# Design review: a nanobody against Gsl2998

The target is the Gsl2998 protein from Cyanophyceae, or possibly one domain of it: MATIHFEAEGTTAYVMDGTILRDAMLEKRIDLYKGMAKVLNCGGVGQCGTCIVDILSGIEHCSERTPVEDQKLRKKPATYRLACQTLVNGEVRVRSKP

The starting nanobody is: QVQLVESGGGSAQPGGSLRLSCAVSGSIDSIAYAGWFRQAPGKQRELVARIDRYYGTINYADSVKGRFTISRDNGWNTVYLQSNSLKPEDSAVYYCNVVIIDPRTEALERYWGQGTQVTVSS

Modelled complex:
Amino acid sequence: MATIHFEAEGTTAYVMDGTILRDAMLEKRIDLYKGMAKVLNCGGVGQCGTCIVDILSGIEHCSERTPVEDQKLRKKPATYRLACQTLVNGEVRVRSKP
Amino acid sequence: QVQLVESGGGSAQPGGSLRLSCAVSGSIDSIAYAGWFRQAPGKQRELVARIDRYYGTINYADSVKGRFTISRDNGWNTVYLQSNSLKPEDSAVYYCNVVIIDPRTEALERYWGQGTQVTVSS
């Protein structure tokens, strides 16, 4: 079981290991898109780079960065991930829209 | 976009072995992860084993480490779970699972098989 603490929202998701982070955020109705939520509807895809989160703790419980993430997040700290590209396997603490 | 069919389930004695197979068809080249999950009655579905296609990393649940081995053929047409030293607590429906990268959106998408029952006598 994975435990995902959403720091800004003050809520916790309890999901199976290997859950896609975006799907856990959608289940908890967390707004994924900074400033673009009502305009952007790319279906939670990584192409636009708008589902950015910061892994505040537990990054070792996340899957490795994908080539898409390496390109789109090249100017961001190593703790930044795309929610649609990240599998979670344990306890993590996440900040949405950092 | 992918279809998954599990086989190899059935009954075993404690200490016995079963080899589960998962036939994968469809968008096989888009697979990023393949794995096995299980669900016992009244429990949540749990990860058993996963293999990362890109990095080759394999992850096991602590409860099966040293007893279960995930593998696949070179073409990723079949994913296997060799389940040794079976215990009654391993009894569950076992689900094959793949995660693909959607070629249009580049987002991860998860697909499930129908499941195969594994029963280990107590």

The site combines nonpolar target residues (M16, I20, V45, L87) with a largely polar stretch from S63 to V68. Initially, the binder's CDR3 lies against target I20, V45, Q47, V68, C84, Q85 and L87. CDR1 and CDR2 meet target S63, E64, R65, P67, L87 and N89, while the framework covers target M1, M16 and D17.

Every complex here is a model, and every binding outcome is a prediction drawn from those models. Numbering runs sequentially along each chain and follows no antibody scheme. All mutations are in the binder, and each mutant is made from and compared with the incumbent, the best design at that point.

## 1. Y54->L

Y54->L is predicted to reduce affinity. In CDR2, Y54 rests against target P67, a common pairing of aromatic ring and proline. The leucine mutant cannot be placed reliably on the target, so its contacts are unknown, but a branched side chain may be a poor substitute for the flat ring.

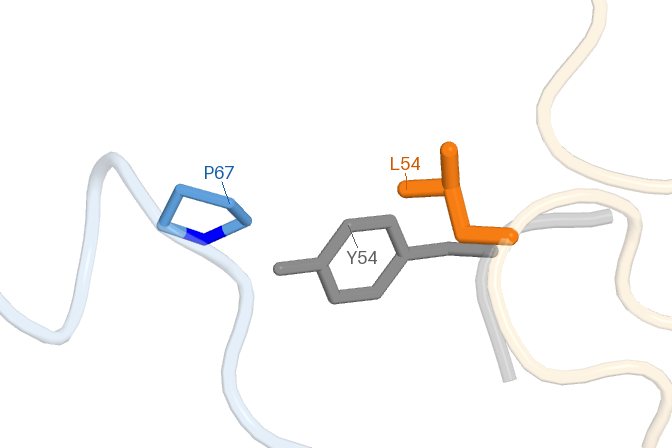
Y54->L overlaid on the earlier pose near target P67, with the old side chain gray, the new one orange and target residues blue. Each close-up shows one of several predicted models, with close polar atoms joined by dashes; the text goes by what most predictions agree on, which may be fewer bonds.

## 2. Y33->R

The Y33->R mutant probably binds less strongly, by prediction. Y33, in CDR1, touches target S63 and L87. Arginine puts a flexible, charged group beside that leucine, a plausible mismatch, although the modeled complex is too uncertain to confirm it.

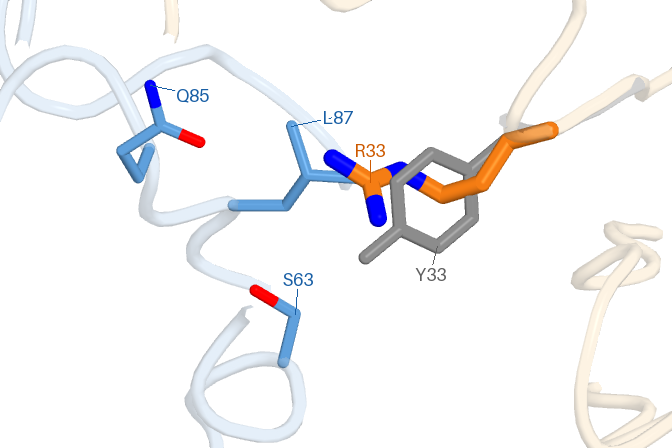
Y33->R overlaid on the earlier pose, with target S63, Q85 and L87.

## 3. Y33->H + D52->S

Y33->H + D52->S is a stronger predicted binder and becomes the incumbent. H33 keeps the contact with target L87 but gives up S63. In CDR2, D52 has no consistent partner, whereas S52 grazes target E64, so removing a negative charge near that glutamate may help.

Nearby, binder Y54 gains target T66, and binder Y55 trades its hydrogen bond to the target R65 backbone for one to D70. Binder R104 loses its backbone bond to target Q47. Neither mutation can be credited separately.

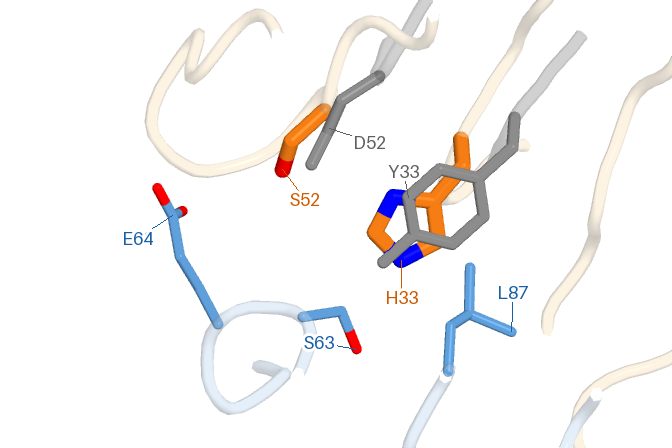
Y33->H + D52->S with target S63, E64 and L87.

## 4. S52->E + R110->V

S52->E + R110->V is expected to bind about as tightly as the incumbent, which stays. E52 hydrogen-bonds to the backbone of target E64 but brings like charges together. In CDR3, V110 exchanges arginine's bond to the target G18 backbone for nonpolar contact with target I20, which binder L108 no longer touches. Gains and losses may cancel, within each position or between them.

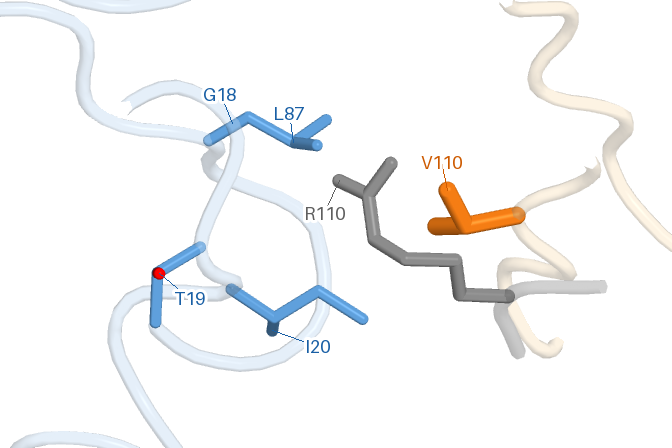
R110->V with target G18, T19, I20 and L87.

## 5. T105->I

Introducing T105->I leaves predicted binding essentially intact, and the incumbent stands. Both side chains lean on target V45 from CDR3. The larger, more hydrophobic isoleucine finds no new partner, which suggests that threonine already supplies what this contact needs.

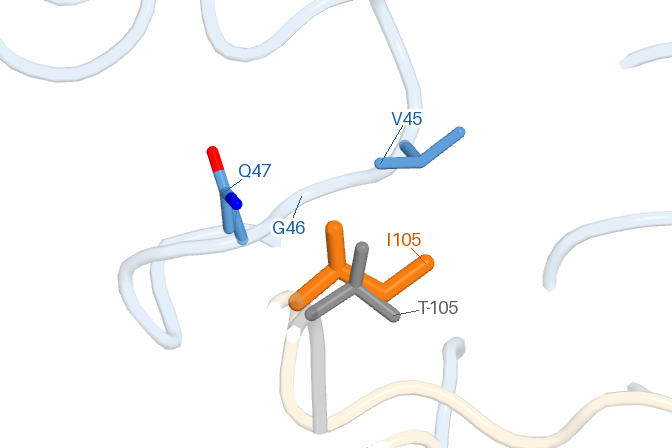
T105->I with target V45, G46 and Q47.

## 6. Y55->F

Swap in Y55->F and the predicted binding weakens. Phenylalanine keeps this CDR2 position against target E64, but without the hydroxyl it loses the hydrogen bond to target D70. So small a chemical change points to that polar link as the useful feature.

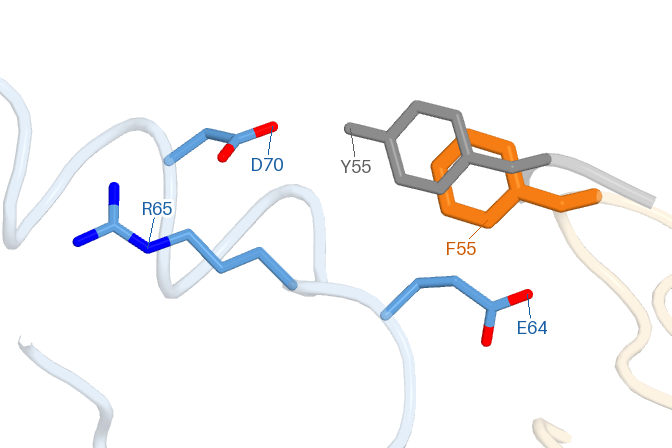
Y55->F with target E64, R65 and D70.

## 7. I101->H

In the modeled complex, I101->H lowers affinity. I101, in CDR3, lightly brushes target T66, V68 and Q85, while histidine settles against V68 alone. Binder Y55 gains a backbone bond to target E64, but binder L108 loses target L87. The polar ring may fit this space less well and disturb nearby packing.

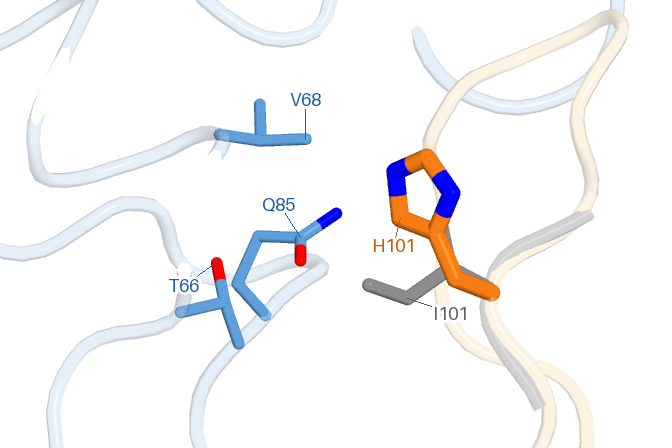
I101->H with target T66, V68 and Q85.

## 8. T57->N

The T57->N mutant is predicted to bind about as strongly as the incumbent and is not kept. T57, in CDR2, both touches and hydrogen-bonds to target E64. Asparagine retains only the contact, so threonine's hydrogen bond appears to contribute little.

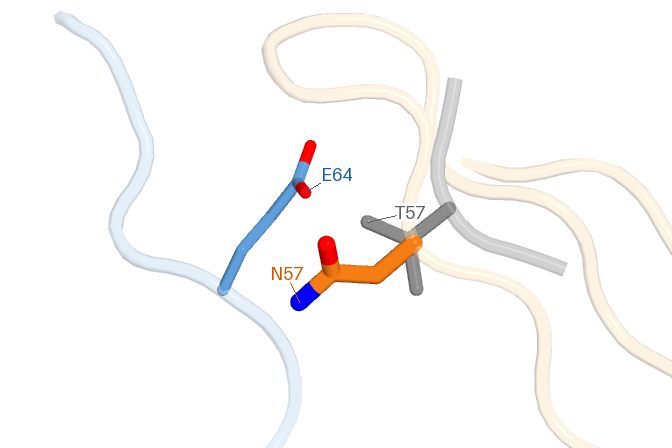
T57->N with target E64.

## 9. H33->V

H33->V is a much weaker predicted binder than the incumbent. H33 lies against target L87, and the valine mutant yields no dependable binding arrangement. Hydrophobicity alone seems insufficient here. Given the arginine result too, position 33 probably needs the shape of a flat ring.

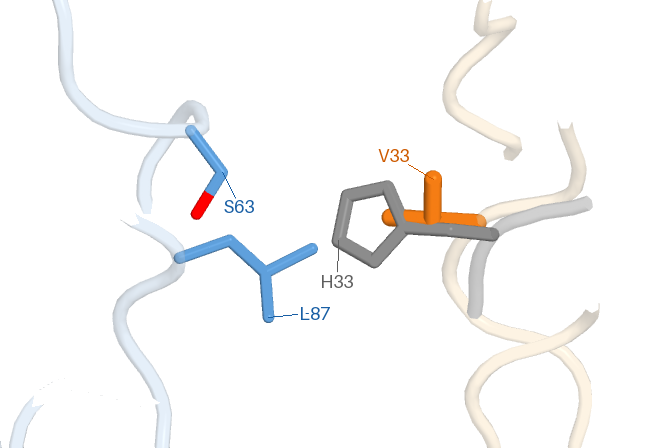
H33->V with target S63 and L87.

## 10. L108->I

On its own, L108->I is expected to bind far less tightly. L108 in CDR3 nestles among target I20, Q85 and L87, and its backbone hydrogen-bonds to that of target C84. With isoleucine, the model finds no convincing placement. The two are isomers, so shape is the likely issue: branching next to the backbone could spoil the fit.

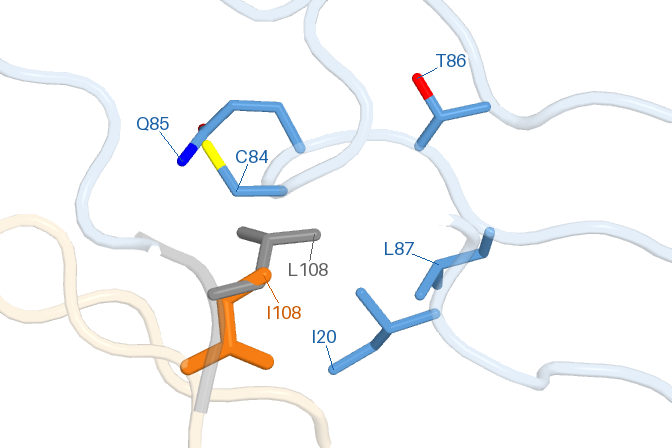
L108->I with target I20, C84, Q85, T86 and L87.

## 11. T57->R

Introducing T57->R raises predicted binding, and this mutant becomes the incumbent. Arginine stays against target E64, now bonding to it through its own backbone, and reaches out to hydrogen-bond with the target I59 backbone. Binder Y54 and Y55 also gain backbone bonds to E64, and binder S52 moves against it.

This closer grip by CDR2 apparently outweighs the losses: binder Y54 leaves target T66, and binder L108 loses target L87 and the C84 backbone bond. Arginine's length and charge may supply what asparagine cannot.

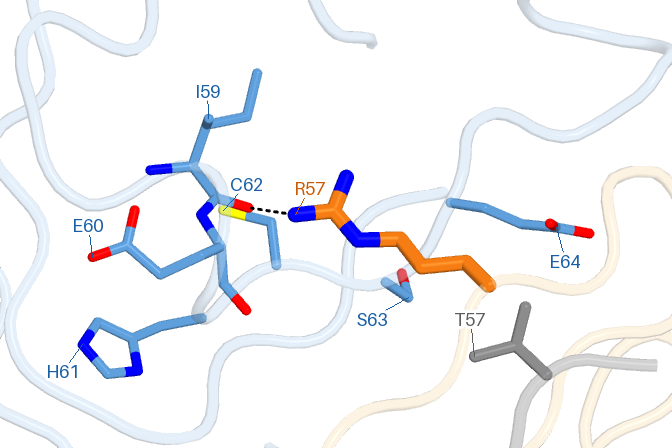
T57->R with target residues I59 through E64.

## 12. Y54->N

Swap in Y54->N and the binder ends up far weaker in the prediction. Asparagine still touches target P67, but the position loses its backbone bond to target E64 and the whole binder shifts. Binder R50 loses its bond to target N89, and binder Y55 loses its backbone bond to E64 and its packing against D70. Together with the leucine result, this suggests that the aromatic ring helps seat CDR2.

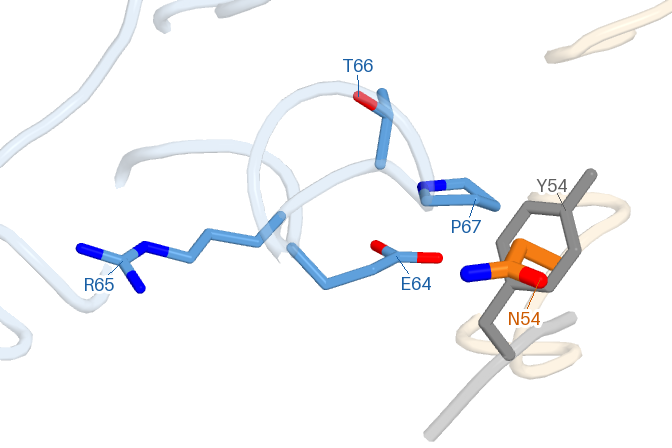
Y54->N with target E64, R65, T66 and P67.

## 13. E106->D + L108->K

E106->D + L108->K brings a large drop in computed affinity. In the incumbent's CDR3, E106 touches target V68 and bonds through its backbone to target Q85, while L108 meets target I20 and Q85. The mutant's placement is unresolved. A charge beside I20 is the natural suspect, given how poorly position 108 tolerates even isoleucine, but the shorter aspartate may share the blame.

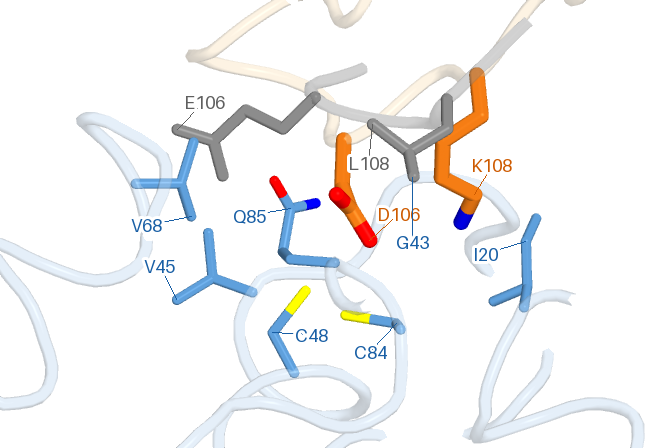
E106->D + L108->K overlaid on the earlier pose, with target I20, V45, V68, C84 and Q85.

## 14. Y55->N

The Y55->N mutant is predicted to bind much less strongly. Asparagine still touches target E64 but loses both the backbone bond to it and all contact with target D70. Binder Y54 and G56 lose their backbone bonds to E64 as well. Though polar, asparagine is probably too short to reach D70, and the surrounding turn loosens.

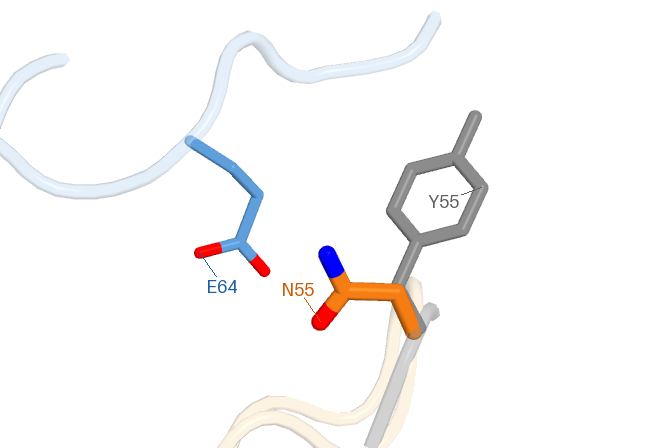
Y55->N with target E64, the old binder overlaid on the new pose.

## 15. G56->N

G56->N is a weaker predicted binder than the incumbent. The G56 backbone hydrogen-bonds to target E64, whereas asparagine makes no lasting target contact. Binder Y54 loses its backbone bond to E64 and binder R50 its bond to target N89. A new bond from binder S52 to E64 and restored L108 contacts with target C84 and L87 do not compensate. Glycine's backbone freedom may be what this CDR2 turn requires.

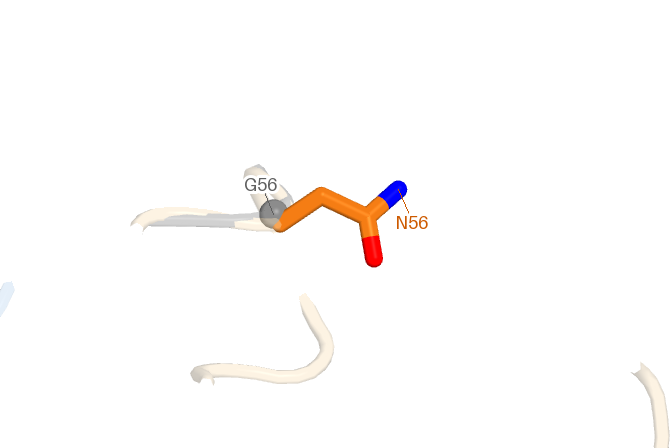
G56->N, with the old binder overlaid on the new pose and no target residue near enough to draw.

## 16. H33->Y + E106->A

H33->Y + E106->A may well match the incumbent in predicted binding, and does not replace it. Tyrosine keeps target L87, regains S63 and bonds to the E64 backbone. Alanine loses target V68 but preserves the backbone bond to Q85. Binder S52 gains a bond to target E64, while binder residues 54 to 56 lose their backbone bonds to it. Tyrosine's contacts may offset those losses, so either ring seems workable at position 33.

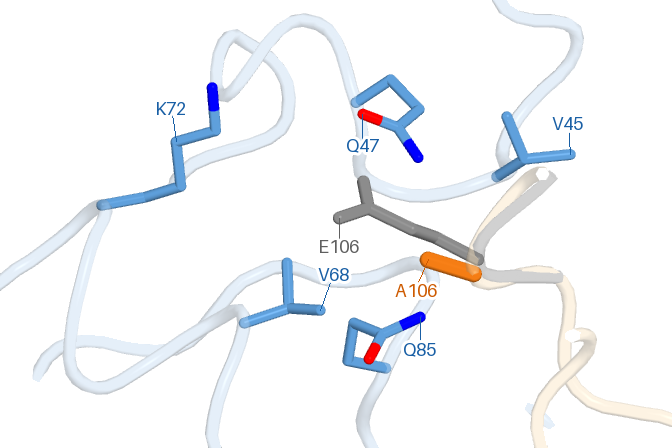
E106->A with target V45, Q47, V68, K72 and Q85.

## 17. E106->G

Introducing E106->G leaves computed binding about level, so the incumbent remains. Glycine gives up target V68 yet keeps the backbone bond to target Q85. Binder V99 and L108 pick up target L87, and binder F37 meets target G18. As with alanine, the side chain appears dispensable while the backbone bond persists.

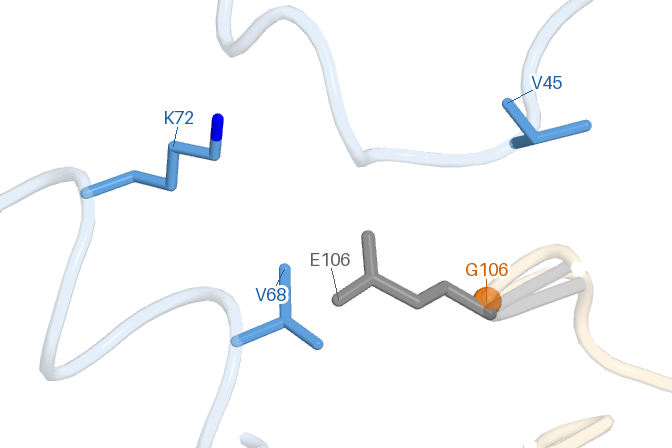
E106->G with target V45, V68 and K72.

## 18. Y55->K

Swap in Y55->K and predicted binding strengthens, making this mutant the incumbent. Lysine retains the contact and backbone bond with target E64, and replaces tyrosine's hydrogen bond to target D70 with a salt bridge. Binder Y54 adds contact with target T66 and its own bond to D70, while binder F37 gains target G18. Lysine offers both the reach that asparagine lacks and the polar tip that phenylalanine lacks, which plausibly explains the series.

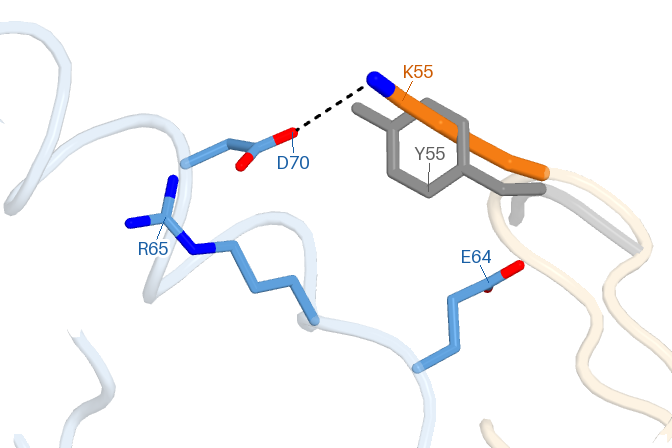
Y55->K with target E64, R65 and D70.

## The resulting design

The best design overall carries Y33->H + D52->S + Y55->K + T57->R: QVQLVESGGGSAQPGGSLRLSCAVSGSIDSIAHAGWFRQAPGKQRELVARISRYKGRINYADSVKGRFTISRDNGWNTVYLQSNSLKPEDSAVYYCNVVIIDPRTEALERYWGQGTQVTVSS

It is predicted to bind far better than the starting nanobody, and its interface is modeled with confidence.

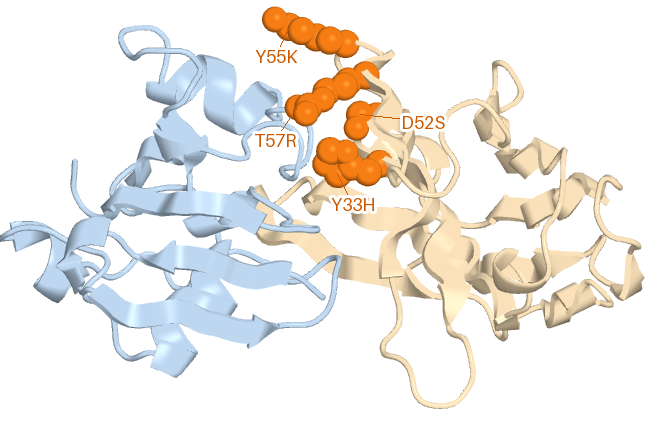
The whole final complex, with the target pale blue, the binder pale orange and side chains that differ from the start as orange spheres.

## What this target wants from a binder

The predictions favor a CDR2 that wraps target E64 with backbone hydrogen bonds from binder positions 54 to 57 and presents long, basic side chains. K55 pairs with target D70, and R57 reaches the backbone of target I59 and C62. Position 54 favors tyrosine against target P67, and position 56 favors glycine. Serine serves at 52, although its contribution is never isolated.

Binder position 33 favors a ring, histidine or tyrosine, near target E64 and L87. In CDR3, leucine suits position 108 against target I20, Q85 and L87, and isoleucine suits 101 better than histidine. Binder R50, bonded to target N89, and the framework contacts with target D17 and G18 also support the final interface, but are not mutated.

Positions 105 and 106 look more forgiving. E106 forms a salt bridge with target K72 in the final model, yet removing its side chain earlier has little predicted cost.

The predictions argue against non-aromatic replacements at 33 or 54, a side chain at 55 that cannot bond to target D70, asparagine at 56, and isoleucine or probably a charge at 108.